The starting design is an antibody Fv that rests the first and third CDR loops of its heavy chain against strands and adjoining loops of its target, the glutaconyl-CoA decarboxylase gamma subunit from Eubacteriales. All structures and binding effects described here are computed, not measured.

Target: MKSYRITVNGNVYDVTVEETTGNEAATATHPVSNAGSVEIKSSVPGKIIAVEVSQGQAVKAGDTVVILESMKMEIPVVAPQDGTIASIAVSQGNNVENGAVLATMN

Starting design: VH: QVQLVESGGGVVQPGRSLRLSCAASGFYVGFFNMHWVRQAPGKGLEWVAVIYAGDGKTYSVDSVKGRFTISRDNSKNTLFLQMNSLRAEDTAVYYCAKNKNVRPFDAGMNVWGQGTTVTVSS VL: QSVLTQPPSVSAAPGQKVTISCSGSSSNIGANDVSWYQQLPGTAPKLLIYDNNKRLSGIPDRFSGSKSGTSTTLGITGLQTGDEADYYCGTTDASTKAVVFGGGTKLTVL

The two are predicted to dock like this:
């Protein structure tokens, strides 16, 4: 597994990639053409059990973006403000660390 | 495993009070929208109240406003319904339920308890 | 009278298809997403469909939901005797912020 920090048009993205033998990897990165200016981060380490939004989706503050599991507890990660989902950096099954960027929005 | 267990039901006289509890496991009650829903014998579902994730804002059905209060204790991971000035028409099975999504105005309750029975009779 | 209107009962033979309608208004079904619940006798309600047409994980694909304007429909194909239950639609009313349910539909599989 490799992690990259890339900059596109002044926006910084953190992505992860995994080489596969022809199957999609559980930790495959999501290529992002435009990152949003607002990062939606995990506050705890855990496993992604659901991604509740799609790229381009309008959201309101408090909408669930991701459900993760930490120490056998389901924890929602929500949009911090109204806006539009610009990128999604994770998939169901990914493990994330505290402070990982899960999605971005404008 | 995600689970809700209600308790505190019983038989009480009109005008009395009762407090229902709903113990949660597998998730934190403060992170999800939590509801009370009741069902009178032989009748359909009637929503009673919600407490929202985060700020804890509450709403309730008009017939219980001023009498019932939904609340939670995050340290005990428990939802409550304080029922004051009980009436015969409050007789029902009371369920607690958790929304699937955190967003407001969502009626998709994916986890329900088994219910606790409240009977209000003279 | 419930805010959302459902037929009080429907029936069909095993293997058949049934639909259950639910009618509301612009302030409820027209404004917010709809959910459908199954309640087997003596049990708590079980969520089948959320966000108008999405099945909860573990729900068979013979259950489907749709919404048009101020109405919503639950479809059940390949009816089984175990599908005999009460079915409820539910949504949130945007003006009162209350969750409202239909009056329920009793499905009989004959």
């Amino acid at each position: 597994m490799k992690s990259y920090r890339i900059t596109v048009n002044g926006n910084v993205y953190d992505v992860t990639v995994e080489e596969t033998t022809g199957n999609e990897a559980a930790t495959a990165t999501h290529p992002v053409s435009n990152a949003g200016s607002v990062e939606i981060k995990s506050s705890v380490p855990g496993k992604i059990i659901a991604v509740e939004v799609s790229q381009g989706q309008a959201v309101k503050a408090g909408d669930t973006v991701v459900i993760l599991e930490s120490m056998k507890m389901e924890i929602p990660v929500v949009a911090p403000q109204d806006g539009t989902i610009a990128s999604i950096a994770v998939s169901q099954g990914n493990n994330v660390e505290n402070g990982a960027v899960l999605a971005t929005m404008n | 495993q995600v689970q809700l267990v209600e308790s505190g039901g019983g038989v009480v006289q009109p005008g009395r009070s009762l407090r229902l509890s709903c113990a949660a496991s597998g998730f934190y009650v403060g992170f999800f929208n939590m509801h009370w829903v009741r069902q009178a014998p032989g009748k359909g579902l009637e929503w009673v109240a919600v407490i929202y994730a985060g700020d804890g804002k509450t709403y309730s059905v008009d017939s219980v406003k001023g009498r019932f209060t939904i609340s939670r204790d995050n340290s005990k991971n428990t939802l409550f319904l304080q029922m004051n000035s009980l009436r015969a028409e409050d007789t029902a099975v009371y369920y607690c339920a958790k929304n699937k999504n955190v967003r407001p105005f969502d009626a998709g309750m994916n986890v329900w308890g088994q219910g606790t029975t409240v009977t209000v009779s003279s | 009278q419930s805010v959302l209107t459902q037929p009080p009962s429907v029936s069909a033979a095993p293997g058949q298809k049934v639909t259950i309608s639910c009618s509301g208004s612009s302030s409820n079904i027209g404004a917010n997403d709809v959910s459908w619940y199954q309640q087997l006798p003596g049990t708590a309600p079980k969520l089948l469909i959320y966000d108008n047409n999405k099945r909860l994980s573990g729900i068979p694909d013979r259950f489907s939901g749709s919404k048009s304007g101020t109405s919503t429909t639950l479809g059940i194909t390949g009816l089984q005797t175990g599908d005999e239950a009460d079915y409820y639609c539910g949504t949130t009313d945007a003006s009162t912020k209350a969750v409202v349910f239909g009056g329920g539909t009793k499905l009989t599989v004959l």

Numbering runs sequentially along each chain, not by an antibody scheme, and binder residues are marked heavy or light. In CDR-H1, heavy Gly26 hydrogen-bonds to target Glu74, while heavy Tyr28, Phe31 and Phe32 cover target Met73 through Pro76. Heavy Val2, in the framework, also leans on target Glu74. CDR-H3 meets target Glu52, Asp63, Thr64, Pro76 and Val78.

## Glutamine at heavy 100

What happens with glutamine in place of heavy Lys100, which forms a salt bridge with target Glu52? Predicted binding is essentially unchanged, so the parent sequence, the best design so far, stays. Glutamine only grazes target Glu52 and Thr64, suggesting that the bridge contributes little net benefit.

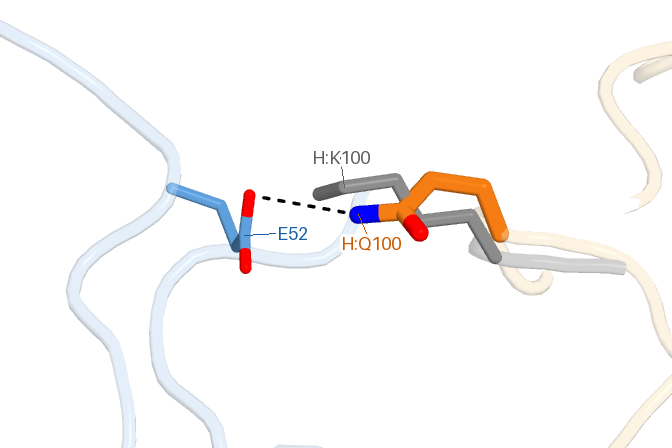
Glutamine (orange) in place of heavy Lys100 (gray) near target Glu52 (blue), with the old binder overlaid on the new pose. In every panel, a dashed line is a polar contact in that particular model; a bond that most other predictions lack is treated as absent in the text.

## Tryptophan at heavy 27

Heavy Phe27 just brushes target Met73 and Glu74, so what does tryptophan in its place do? The mutant comes out about level in the prediction and is set aside. The larger ring remains peripheral, and new contacts from heavy Tyr28, Phe31 and Asn74 to target Tyr13 bring no evident advantage.

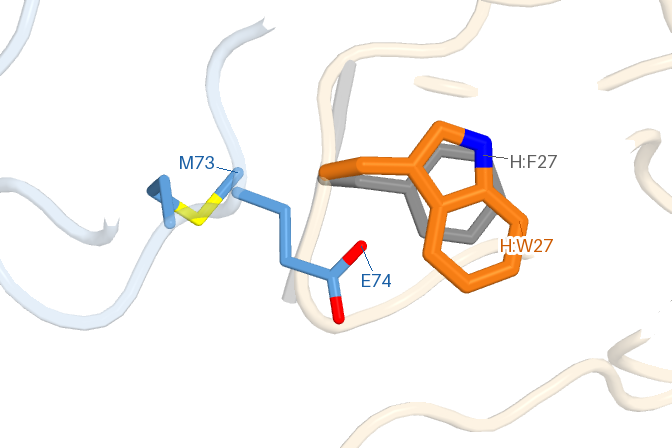
Tryptophan in place of heavy Phe27 near target Met73 and Glu74, with the old binder overlaid.

## Histidine at heavy 28

What about histidine in place of heavy Tyr28, which lies against target Met73 and Ile75? This mutant is predicted to bind worse, and tyrosine stays. Its pose is too uncertain to interpret, but a smaller, more polar ring plausibly covers those hydrophobic side chains less well.

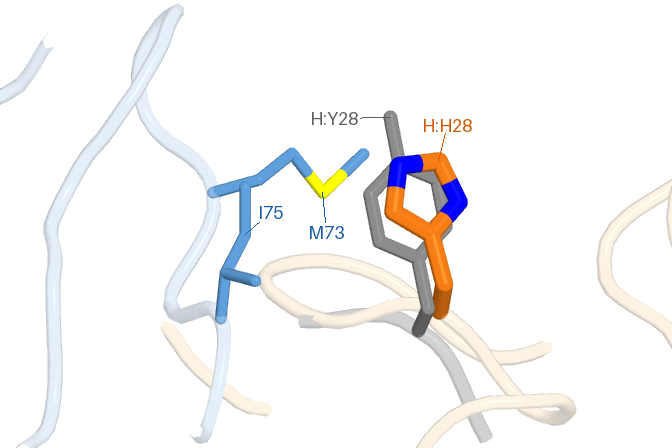
Histidine in place of heavy Tyr28, with target Met73 and Ile75.

## Isoleucine at light 97

Does isoleucine in place of light Lys97, a CDR-L3 residue without consistent target contact, make a difference? Predicted binding hardly moves, and lysine remains. Isoleucine finds no lasting contact either, which probably explains the result, although the pose shifts and heavy Phe32 leaves target Glu74.

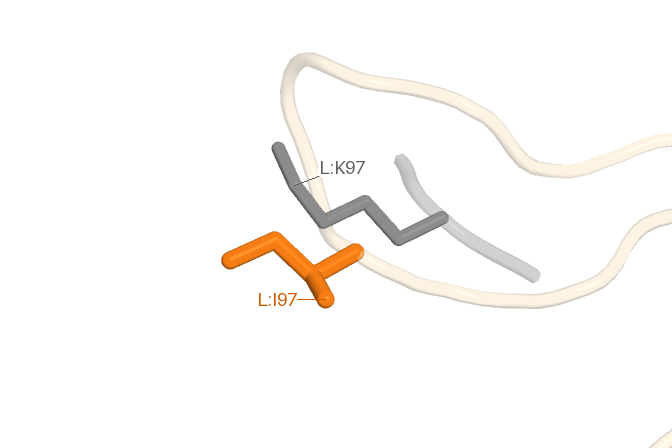
Isoleucine in place of light Lys97, with no target residue near enough to draw.

## Methionine at heavy 26

Heavy Gly26 bonds to target Glu74 backbone to backbone. How does methionine fare in its place? The prediction is about even, so the edit is dropped. The bond survives and methionine rests on target Lys72, but that packing alone appears to add little.

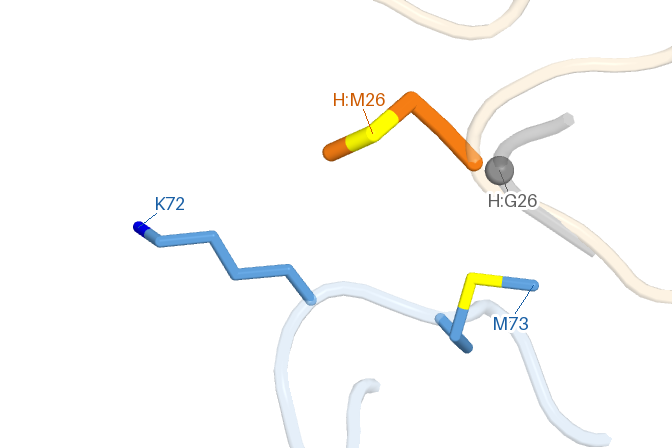
Methionine in place of heavy Gly26, with target Lys72 and Met73.

## Proline at heavy 102

In CDR-H3, heavy Val102 touches target Thr64, Pro76 and Val78, and its backbone hydrogen-bonds to that threonine. What follows from proline in its place? Predicted binding is reduced, and valine stays. No reliable pose emerges, but proline restricts the backbone and lacks an amide hydrogen, either of which could upset the loop's fit.

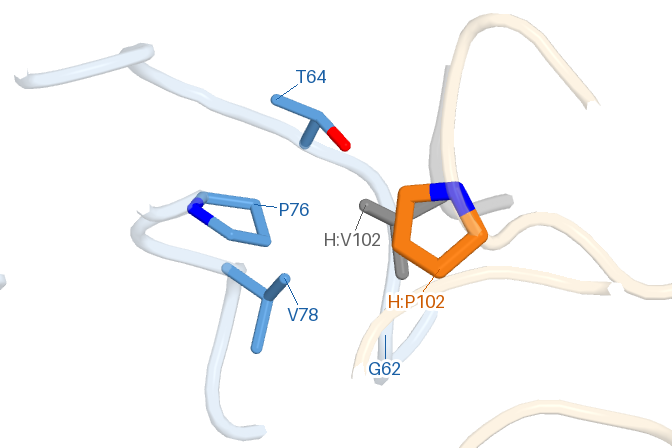
Proline in place of heavy Val102, with target Gly62, Thr64, Pro76 and Val78.

## Histidine at heavy 26

What does histidine do in place of heavy Gly26, whose contact is the backbone bond to target Glu74? It comes out ahead in the prediction and enters the parent sequence. Histidine keeps that bond and adds one to the backbone of target Lys72. The pose shifts: heavy Lys100 and Asn101 gain hydrogen bonds to target Thr64, heavy Asn101 meets target Asp63, and heavy Phe32 leaves target Glu74. The polar ring may supply an anchor that methionine could not.

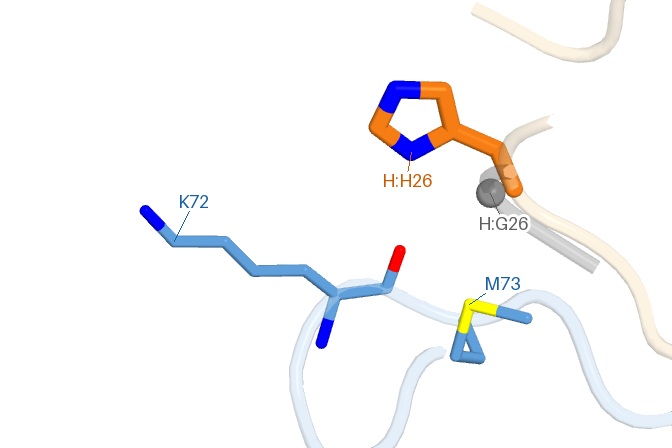
Histidine in place of heavy Gly26, with target Lys72 and Met73.

## Tryptophan at heavy 27, beside histidine

With heavy His26 next door, how does tryptophan fare in place of heavy Phe27, which still skims target Met73 and Glu74? The mutant is predicted to bind worse and is discarded. Tryptophan touches them just as faintly, while heavy His26 loses its bond to target Lys72 and heavy Val2 leaves target Glu74. Bulk that was tolerated earlier seems to disturb the new anchor.

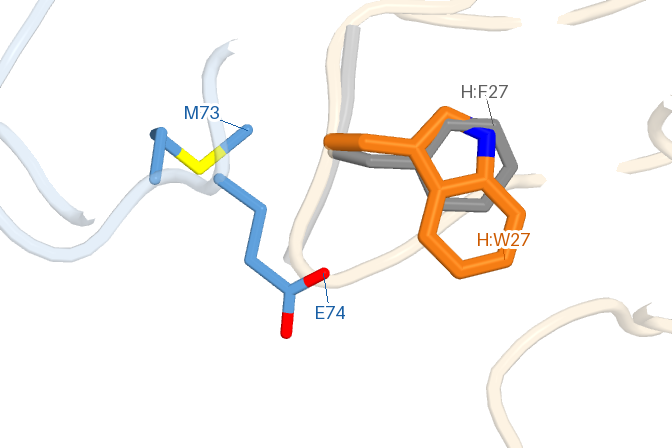
Tryptophan in place of heavy Phe27 near target Met73 and Glu74, with the old binder overlaid.

## Asparagine at heavy 31

Heavy Phe31 sits against target Ile75 and Pro76. What if asparagine takes its place? Predicted binding is much the same, and phenylalanine is retained. Asparagine scarcely reaches either residue, so this ring's packing appears dispensable.

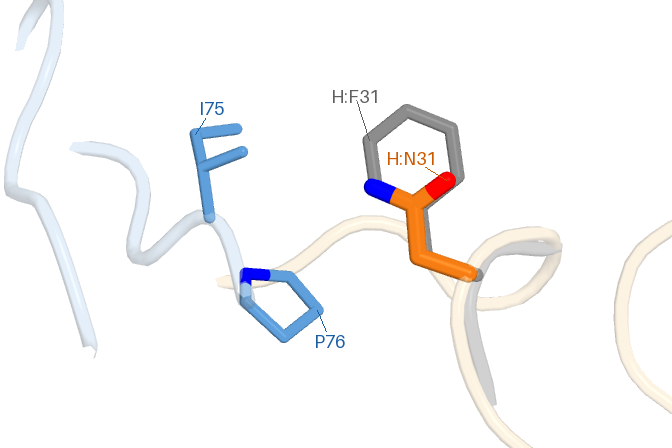
Asparagine in place of heavy Phe31, with target Ile75 and Pro76.

## Arginine at heavy 102

Heavy Val102 now shares a backbone hydrogen bond with target Gly62 and touches target Val78. What comes of arginine in its place? Predicted binding is improved, and the edit is carried forward. Arginine preserves both contacts and also lies against target Gly62, while light Asp51 is no longer close to the like-charged target Asp63. Extra packing and less repulsion may both contribute.

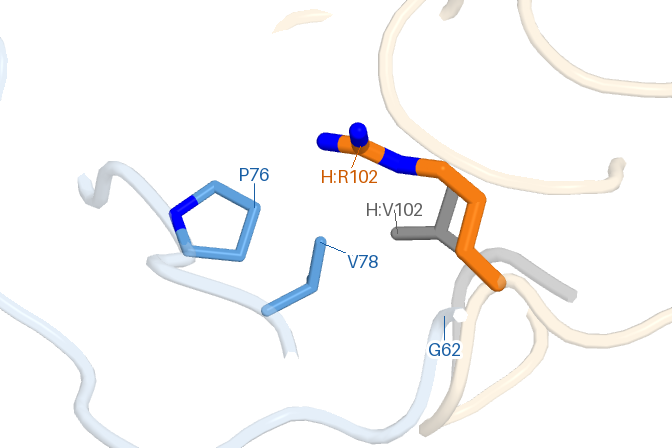
Arginine in place of heavy Val102, with target Gly62, Pro76 and Val78.

## Glycine at heavy 26

What happens now with glycine back in place of heavy His26, which bonds to the backbones of target Lys72 and Glu74? The mutant falls far behind in the prediction, so histidine stays. Only the bond to target Glu74 survives, and heavy Arg102 loses its packing against target Gly62. Histidine may therefore help seat both loops.

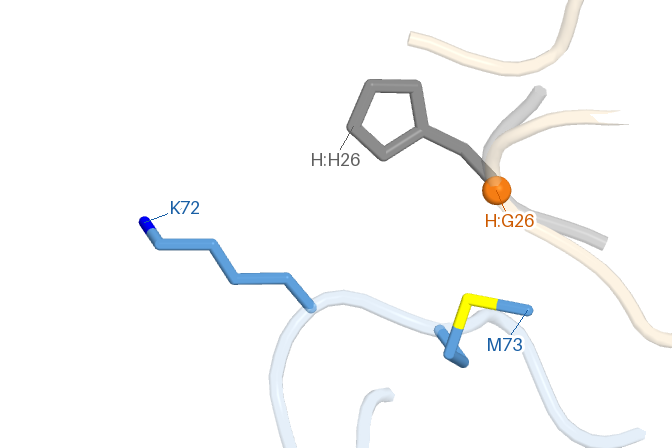
Glycine in place of heavy His26, with target Lys72 and Met73.

## Tryptophan at heavy 26

How does tryptophan do in place of heavy His26, with its two bonds to the target backbone? Predicted binding is reduced, leaving the parent sequence as it is. Tryptophan retains the bond to target Glu74 but merely leans on target Lys72, and light Asp51 again approaches target Asp63. As with methionine, packing seems a poor substitute for histidine's hydrogen bond.

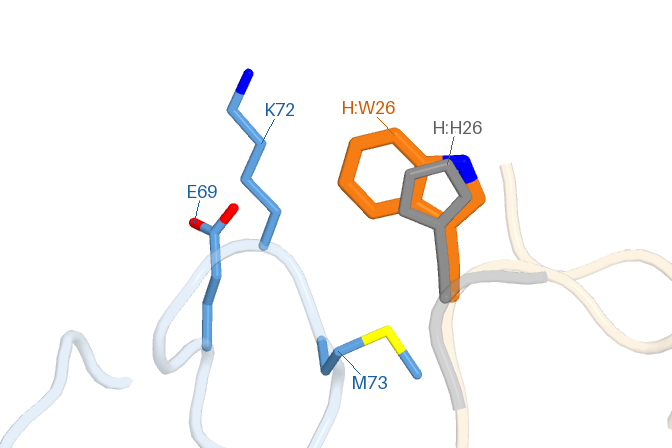
Tryptophan in place of heavy His26, with target Glu69, Lys72 and Met73.

## Lysine at heavy 102

Heavy Arg102 contacts target Gly62 and Val78, with a backbone bond to the former. What about lysine, also positive, in its place? The mutant is predicted to bind far worse, and arginine stays. Lysine makes the same contacts, so they do not explain the gap. Arginine's broad, flat guanidinium group may matter beyond its charge.

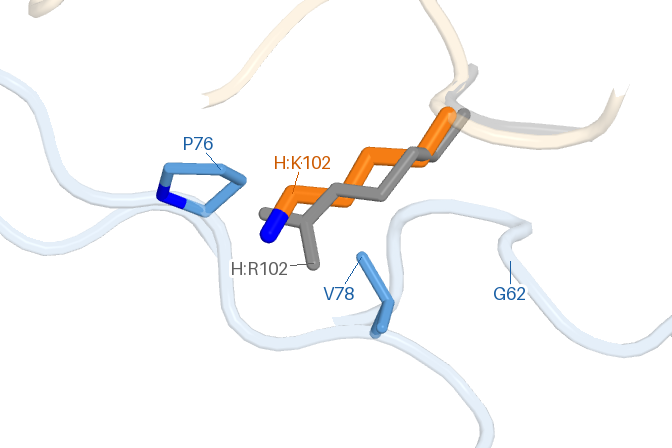
Lysine in place of heavy Arg102, with target Gly62, Pro76 and Val78.

## Tyrosine at heavy 32

What is the effect of tyrosine in place of heavy Phe32, the CDR-H1 ring resting on target Pro76? This mutant is predicted to bind better and becomes the parent sequence. Tyrosine rests on the same proline, a common partner for aromatic rings. No new contact accounts for the hydroxyl's benefit.

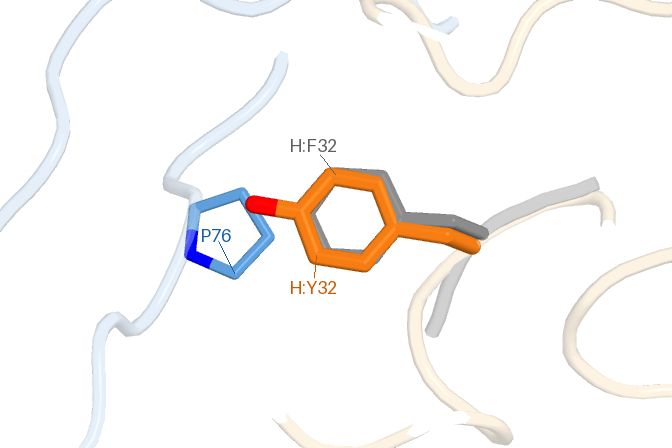
Tyrosine in place of heavy Phe32, with target Pro76.

## Arginine at heavy 98

Heavy Lys98, at the base of CDR-H3, has no stable contact with the target. Does arginine in its place change anything? It comes out ahead in the prediction and is kept. Arginine forms a salt bridge with target Glu74, probably through its longer reach, and heavy Arg103 gains packing against target Gly62 and Asp63.

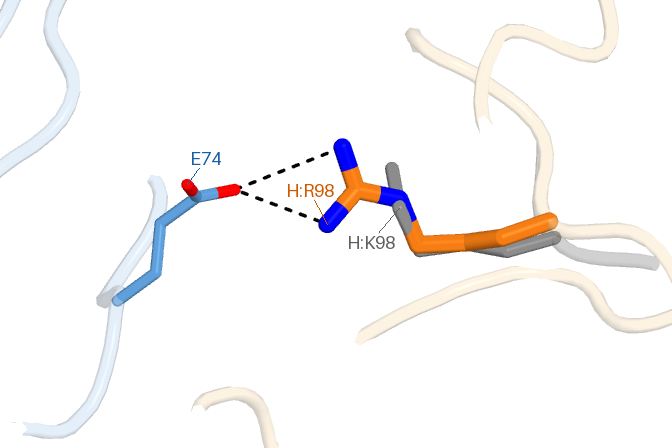
Arginine in place of heavy Lys98, with target Glu74.

## Tyrosine at heavy 101

Heavy Asn101 touches target Asp63 and hydrogen-bonds to the backbone of target Thr64. How does tyrosine fare in its place? Predicted binding is reduced, so asparagine remains. Tyrosine keeps the packing but loses the bond, suggesting that a short amide suits this stretch of backbone better.

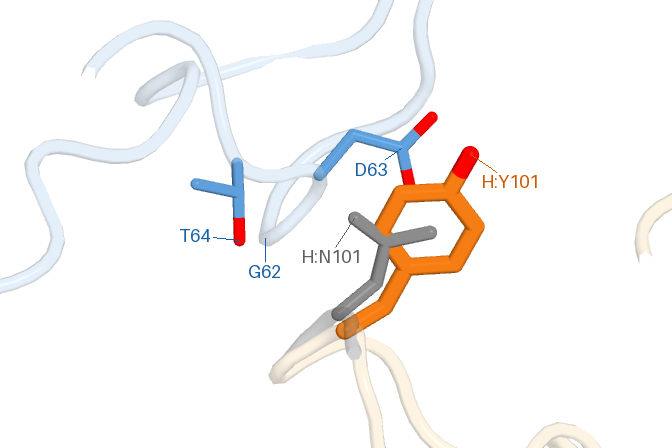
Tyrosine in place of heavy Asn101, with target Gly62, Asp63 and Thr64.

## The resulting design

The best design carries heavy His26, Tyr32, Arg98 and Arg102. It is predicted to bind far better than the starting design, and its interface is modelled with confidence.

Final design: VH: QVQLVESGGGVVQPGRSLRLSCAASHFYVGFYNMHWVRQAPGKGLEWVAVIYAGDGKTYSVDSVKGRFTISRDNSKNTLFLQMNSLRAEDTAVYYCARNKNRRPFDAGMNVWGQGTTVTVSS VL: QSVLTQPPSVSAAPGQKVTISCSGSSSNIGANDVSWYQQLPGTAPKLLIYDNNKRLSGIPDRFSGSKSGTSTTLGITGLQTGDEADYYCGTTDASTKAVVFGGGTKLTVL

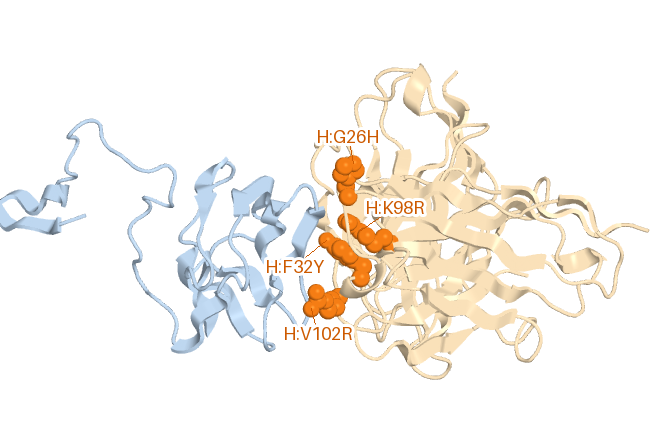
The final complex, with the target pale blue, the binder pale orange and side chains that differ from the start as orange spheres.

The predictions favor a binder that holds this target mainly through two heavy-chain loops. In CDR-H1, they favor histidine at heavy 26 to bond with the backbone of target Lys72 and Glu74, and tyrosines at heavy 28 and 32 to cover target Met73, Ile75 and Pro76. In CDR-H3, they favor arginine at heavy 98 to pair with target Glu74, asparagine at heavy 101 to bond with target Thr64, and arginine at heavy 102 against target Gly62 and Val78.

Heavy 31, heavy 100 and light 97 each tolerate the one replacement tried. The choices to avoid, by these predictions, are histidine at heavy 28, tyrosine at heavy 101, proline or lysine at heavy 102, and edits that cost heavy His26 its hydrogen bond to target Lys72, whether by replacing it or by putting tryptophan beside it.